# Interface mutations in a minibinder against a DUF2384 domain-containing protein

The target is a bacterial DUF2384 domain-containing protein.

Target sequence: MATLAPEAADRGAVLTAAVARIADLWQWNNGRLGQVLGLSPATVSRLRHGQARLDPASKSFEAGQFLLRLFRSLDALLGSDDDAARRWLEADNLDLGGKPIDHVGTMRGLMGLCDYVDAWRARV

Starting binder sequence: MERRSERFLREVERMLSEAREAFERRGGSSKARKLIRYFLRFAVDYYVFDDDGDFDSDDLFDRYQRSFRRWLRALER

This is the structural model for those sequences.
Amino acid sequence: MATLAPEAADRGAVLTAAVARIADLWQWNNGRLGQVLGLSPATVSRLRHGQARLDPASKSFEAGQFLLRLFRSLDALLGSDDDAARRWLEADNLDLGGKPIDHVGTMRGLMGLCDYVDAWRARV
Amino acid sequence: MERRSERFLREVERMLSEAREAFERRGGSSKARKLIRYFLRFAVDYYVFDDDGDFDSDDLFDRYQRSFRRWLRALER
């Protein structure tokens, strides 16, 4: 019998804390983070207070991974300026046909944002 | 004797608790945001996998533990 690897068993806890901290830095309320994760604001509240964990097998976990990728890419592009990141998410973007923040509620939209920011990073 | 990976997970959980507490206590101060950001860089490498292809949990653990301690000491100044 193989011993369960602790890293695999606790991936939910670390990603949960990561998305909660992104929401803290970007000043997202539980409704906004819930839109990204496909979870109710009540469930998000429990996640942010360490009372629940994302299930690694869930689509919510996958969305959290892409949110973390978006954070990394945008943070690198904007020089670790959280106010700039918040403004970027809320500003109309002609390439995206609207505000980037309006794309985070679907997996396709979130993945597209990651690709878009990475393409901009490659130009610099 | 405790395995290195089990010790790694306990250290990660400690880092999570400290980052949350720092943000709550400091109200999003510059120092609290720097600690949280450092944790987020660790989380990126741990979850999203290194794009360069090589993951060695012992090397990753040692690198992040040393860097996290440096940041924590700087924050406590």

All structures and mutational effects described here are computed, and none comes from experiment.

## Helix 2 salt bridges and nonpolar contacts

The first design applies R37F to the starting binder, which serves as the reference until a design outranks it. Binder R37, on helix 2, forms salt bridges with target D75 and D82 and rests against S80. The mutation is predicted to be very harmful. No reliable binding arrangement emerges, probably because phenylalanine cannot pair with the acidic side chains.

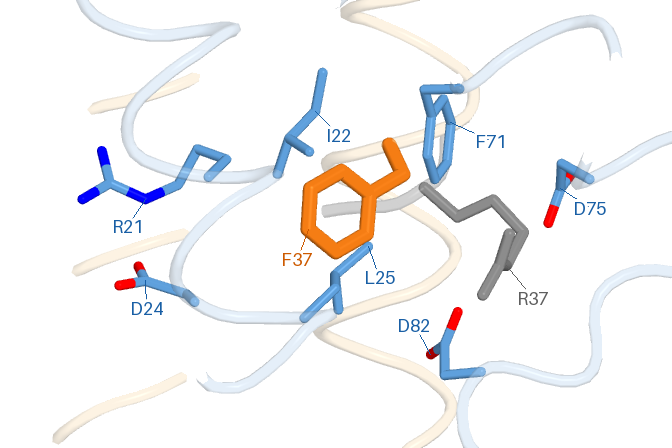
R37F overlaid on the reference pose near target D75 and D82, with the old side chain gray, the new one orange and target residues blue. Each close-up shows one of several predicted models, with close polar atoms joined by dashes; the text follows the consensus of the predictions, so the two can differ.

The next design combines R20K, F39N and A43K. Binder R20 lies against target R21, F39 covers target V14, A17 and A18, and A43 grazes target V14, A18 and L68. The combination ranks far worse and cannot be placed on the target with confidence. Polar groups at 39 and 43 likely suit this nonpolar surface poorly, although the individual effects cannot be separated.

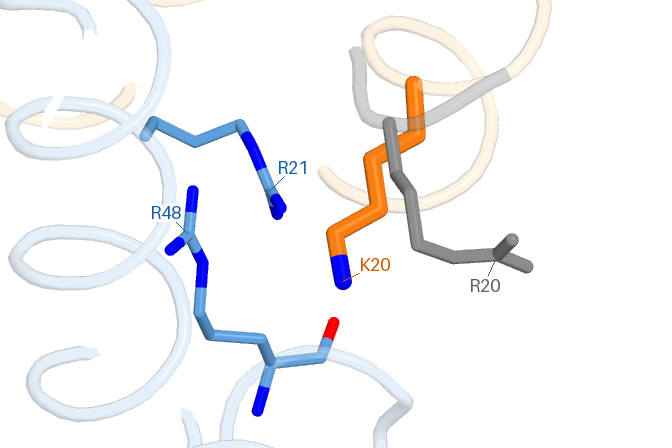
R20K overlaid on the reference pose, with target R21 and R48.

R33P, F39K and V44L are also tested together. Binder R33 contacts target L25 and pairs with D82, F39 sits on target V14, A17 and A18, and V44 meets target L68 and R72. This design ranks far below the reference, and its placement is uncertain. Proline may disrupt helix 2, lysine may bury a charge, or leucine may crowd its site.

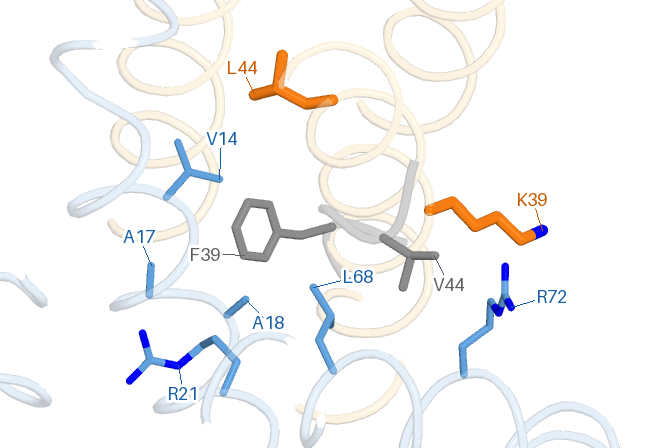
V44L and F39K overlaid on the reference pose, with target V14, A17, A18, L68 and R72.

## The target helix from R11 to L25

D50L replaces a helix 2 aspartate that has no consistent target contact. It is predicted to be helpful, and the design becomes the reference. L50 lies against target R11, plausibly using the hydrocarbon portion of the arginine side chain. Elsewhere, binder R3 and S5 gain polar contacts with target D10, and binder R20 trades its packing against target R21 for a hydrogen bond to H49, so the benefit may be partly indirect.

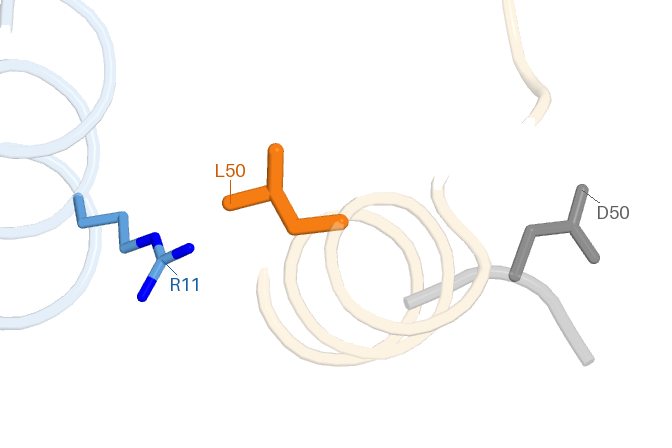
D50L beside target R11, with the earlier binder overlaid on the new pose.

On helix 1, L16I changes a leucine that contacts target R21. The design ranks better, so I16 is carried forward with L50. The binder shifts, and I16 settles onto target A13, V14 and A17, a nonpolar patch that may suit its β-branched shape. Binder R3 and S5 let go of target D10, while binder R20 packs against target R21 again and loses a close approach of their like charges.

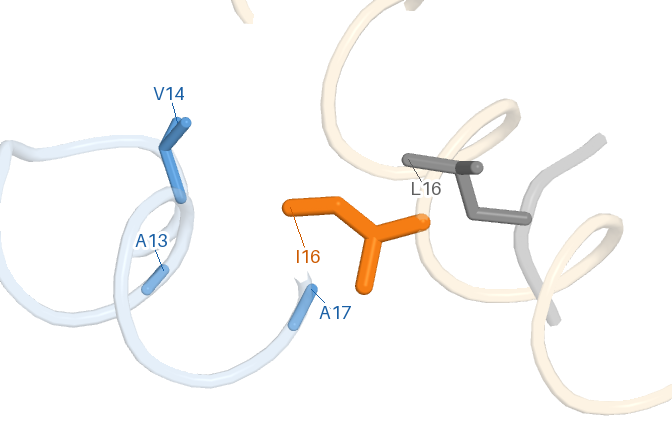
L16I with target A13, V14 and A17, the earlier binder overlaid on the new pose.

I36M alters a helix 2 residue resting on target R21 and L25. The prediction is that it is strongly harmful. The model finds no dependable pose, which suggests that a longer, more flexible side chain substitutes poorly for compact isoleucine, even though both are hydrophobic.

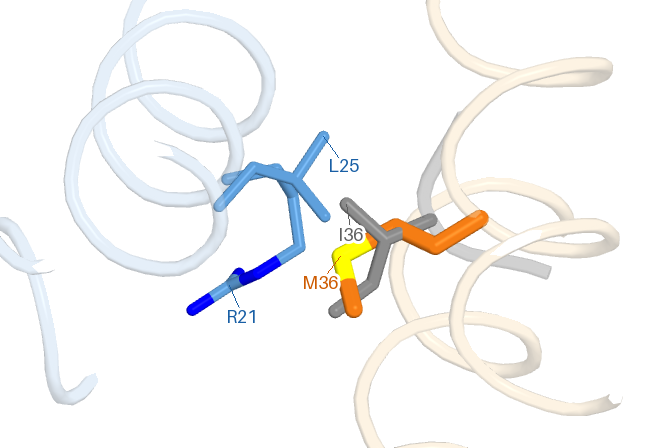
I36M with target R21 and L25.

Binder F39, which contacts target A17, A18 and R21 in the reference, is next mutated alone as F39L. This design ranks much worse. The binder adopts a different pose, in which L39 makes no lasting contact. The broad aromatic ring probably covers the small target alanines in a way leucine cannot.

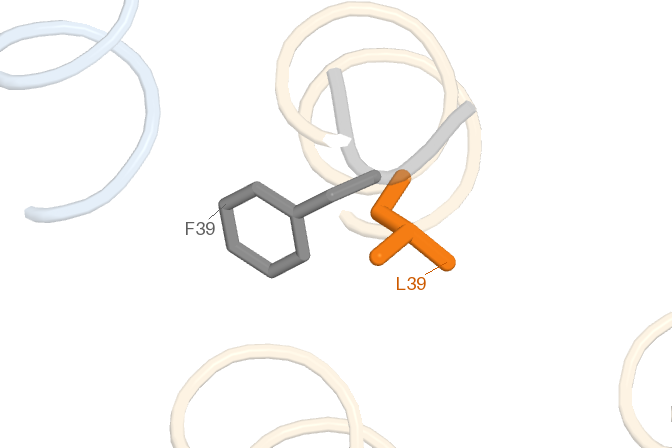
F39L with the earlier binder overlaid on the new pose and no target residue near enough to draw.

## Aromatic and charged positions along helix 2

V44N, Y46Q and Y47S change neighbouring binder residues. V44 contacts target L68 and R72, while Y46 touches target V14 and hydrogen-bonds to the A9 backbone. Y47 sits among target R11, V14, L15, F61 and L68, with hydrogen bonds to the R11 and L15 backbone. Together the mutations are predicted to be very harmful. No well-defined complex results, likely because smaller polar side chains give up so much nonpolar surface.

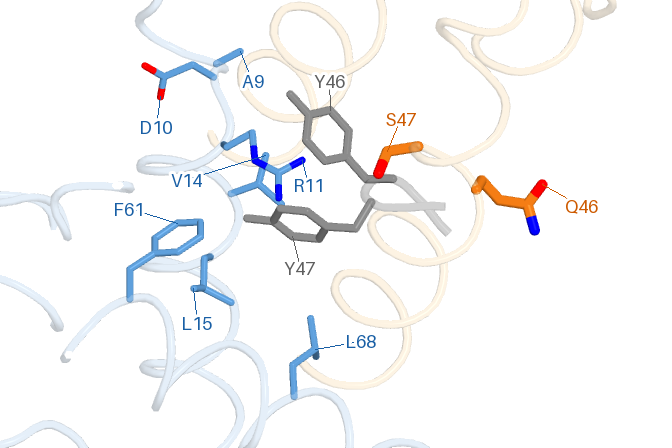
Y47S and Y46Q overlaid on the reference pose, with target A9, R11, V14, L15, F61 and L68.

R41F replaces a binder arginine that hydrogen-bonds to target S80. The design ranks far worse and has no trustworthy pose. Phenylalanine cannot donate that bond, and its rigid ring may fit poorly at this polar edge.

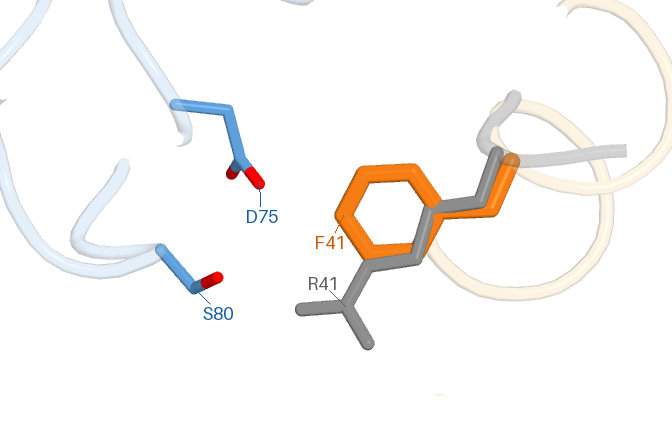
R41F with target D75 and S80.

R37S returns to the binder arginine that pairs with target D75 and D82 and touches S80. A large drop in rank follows, with the binder's position unresolved. Since a small polar residue and a large aromatic one both fare badly here, the charge and reach of arginine appear to be what counts.

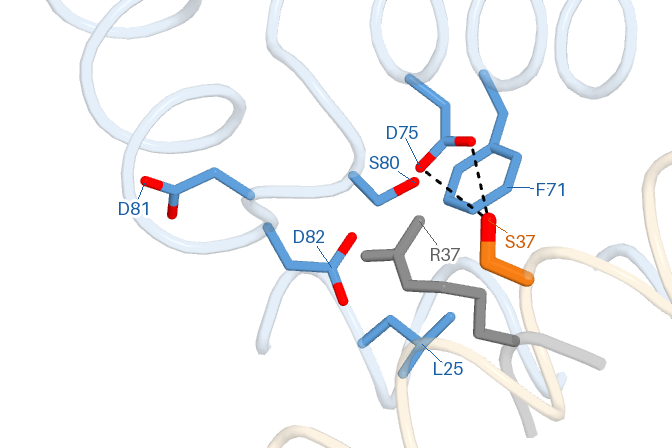
R37S with target D75, S80, D81 and D82.

Y46K changes the binder tyrosine that contacts target V14 and bonds to the A9 backbone. It is predicted to be highly harmful. K46 finds no stable partner, and binder Y47 loses its hold on target L15 and L68, although binder V48 and F49 pick up target L15 and R69, respectively. The ring at 46 may therefore help seat its neighbour as well as make its own contacts.

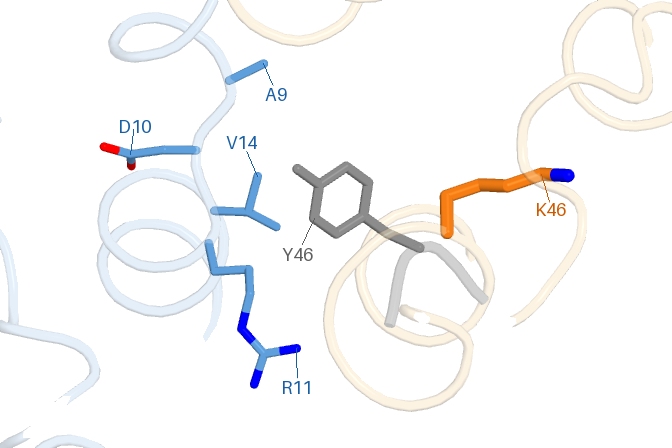
Y46K with target A9, D10, R11 and V14.

Y47F removes the hydroxyl from the binder tyrosine that bonds to the backbone of target R11 and L15 and also contacts V14, F61 and L68. The design ranks better and becomes the reference. F47 packs against the same residues without the hydrogen bonds, and binder L50 loses contact with target R11. In this largely nonpolar pocket, the bonds may not repay the cost of taking a hydroxyl out of water.

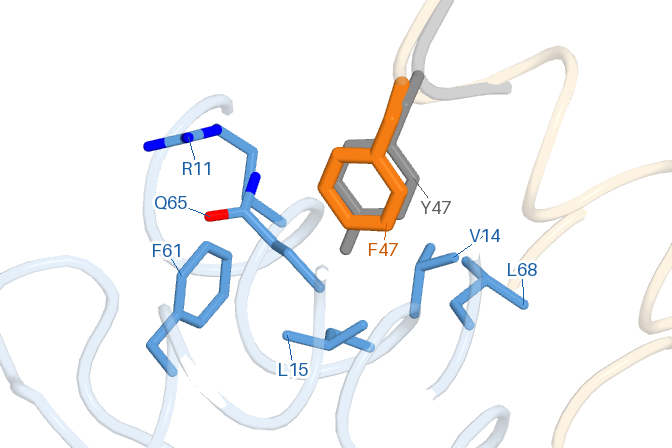
Y47F with target R11, V14, L15, F61, Q65 and L68.

## Contacts around target R21

I36M is tested again, now alongside F47, with binder I36 still resting on target R21 and L25. It ranks far below the reference. M36 keeps both contacts and reaches target D24, but binder A19 and R20 come away from target R21, and binder R37 loses its hydrogen bond to the target S80 backbone. The longer side chain seems to gain contact at its neighbours' expense.

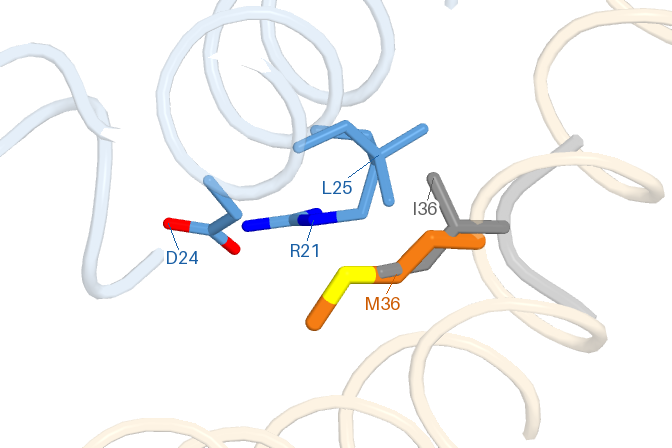
I36M with target R21, D24 and L25.

A19M enlarges a helix 1 alanine that touches target R21. The mutation is predicted to be harmful. M19 still meets R21, but binder R20 and F39 no longer do, and binder R41 loses its bond to target S80. A small residue at 19 probably leaves room for other side chains to gather around R21.

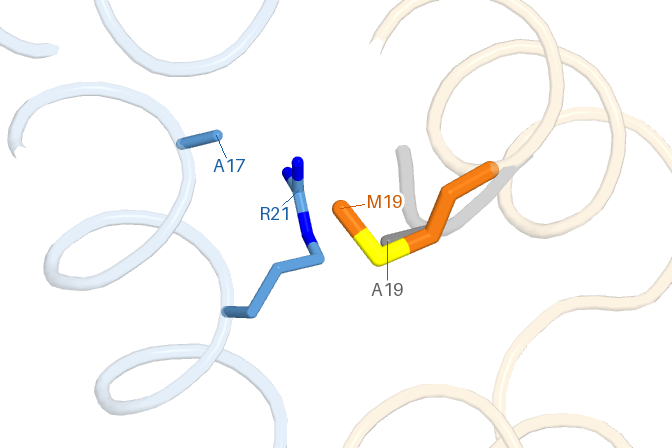
A19M with target A17 and R21.

## The rim and centre of the interface

S5E, K34A and V48T change binder residues that have no persistent target contact in the reference. The design ranks better, and all three mutations are carried forward. E5 lies against target A5, T48 just brushes target R72, and A34 still has no regular partner. Binder F8 and Y46 gain contacts with target A9, while binder D51 loses a salt bridge to target R11. Closer packing near the target's N-terminus may explain the gain, but no single mutation can be credited.

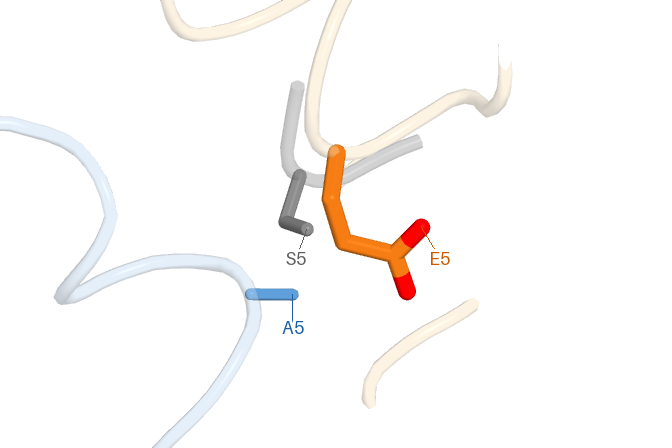
S5E with target A5.

A43V adds bulk at a binder alanine that only lightly touches target V14, A18 and L68. It is predicted to be strongly harmful. V43 packs against these residues more fully, but the binder shifts, and its F8, I16 and A19 lose contact with target A9, A13 and R21, respectively. The like charges of binder R20 and target R21 also draw close. Valine probably acts as a wedge, consistent with the poor rank of the design containing A43K.

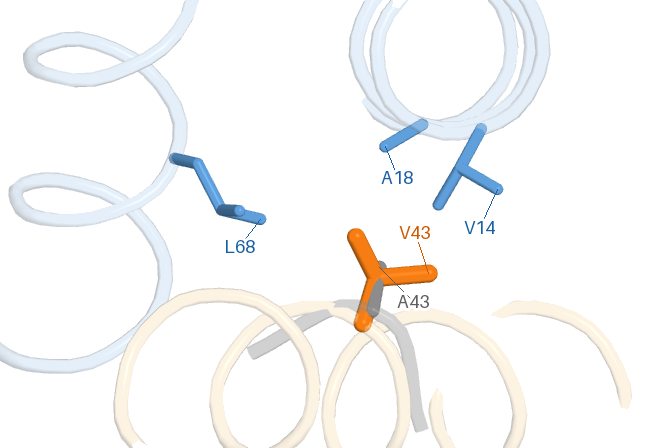
A43V with target V14, A18 and L68.

D51N neutralizes a binder aspartate with no steady partner in the current reference. The design ranks worse. N51 skims target Q65, while binder F8 loses target A9 and binder L60 loses target P6. Weaker long-range attraction to target arginines is possible, but the contacts do not clearly explain the result.

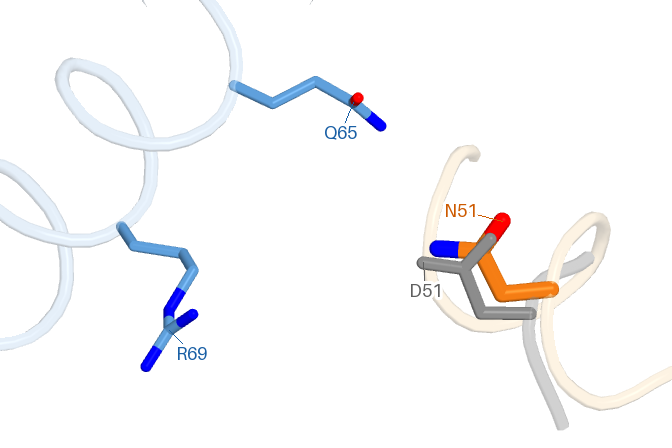
D51N with target Q65 and R69.

## The interface as a whole

The best design carries S5E, L16I, K34A, Y47F, V48T and D50L. It ranks far better than the starting binder, and its interface is predicted with confidence.

Final binder sequence: MERREERFLREVERMISEAREAFERRGGSSKARALIRYFLRFAVDYFTFLDDGDFDSDDLFDRYQRSFRRWLRALER

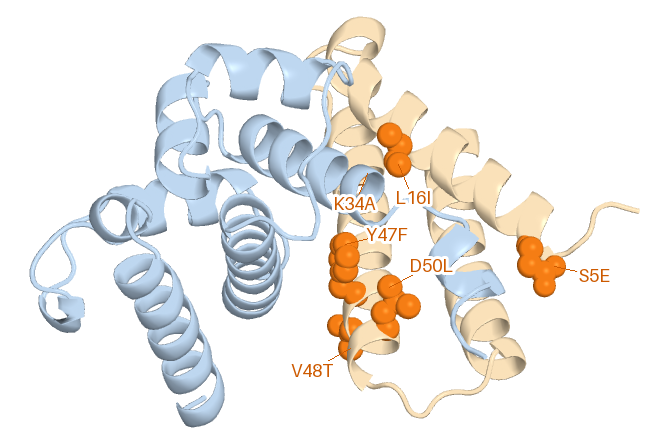
The final complex, with the target pale blue, the binder pale orange and side chains that differ from the start as orange spheres.

The predictions favor a binder whose helix 2 presents a closely fitted nonpolar face with a positively charged edge. That face uses compact I36 against target R21 and L25, aromatic F39 over target A17 and A18, and Y46 against target A9 and V14. At binder position 47, phenylalanine is preferred to tyrosine in the pocket lined by target L15, F61 and L68. Binder L40 and V44 complete the face, though neither is tested alone. At the edge, the favored residues are arginine at 37, for target D75 and D82, and arginine at 41, for target S80.

Around this core, the predictions favor isoleucine at binder position 16, leucine at 50, aspartate over asparagine at 51, and E5, A34 and T48 as a set. They disfavor replacing either edge arginine, removing the aromatic rings, lengthening residue 36 to methionine, or enlarging the alanines at 19 and 43, where added bulk appears to cost contacts elsewhere.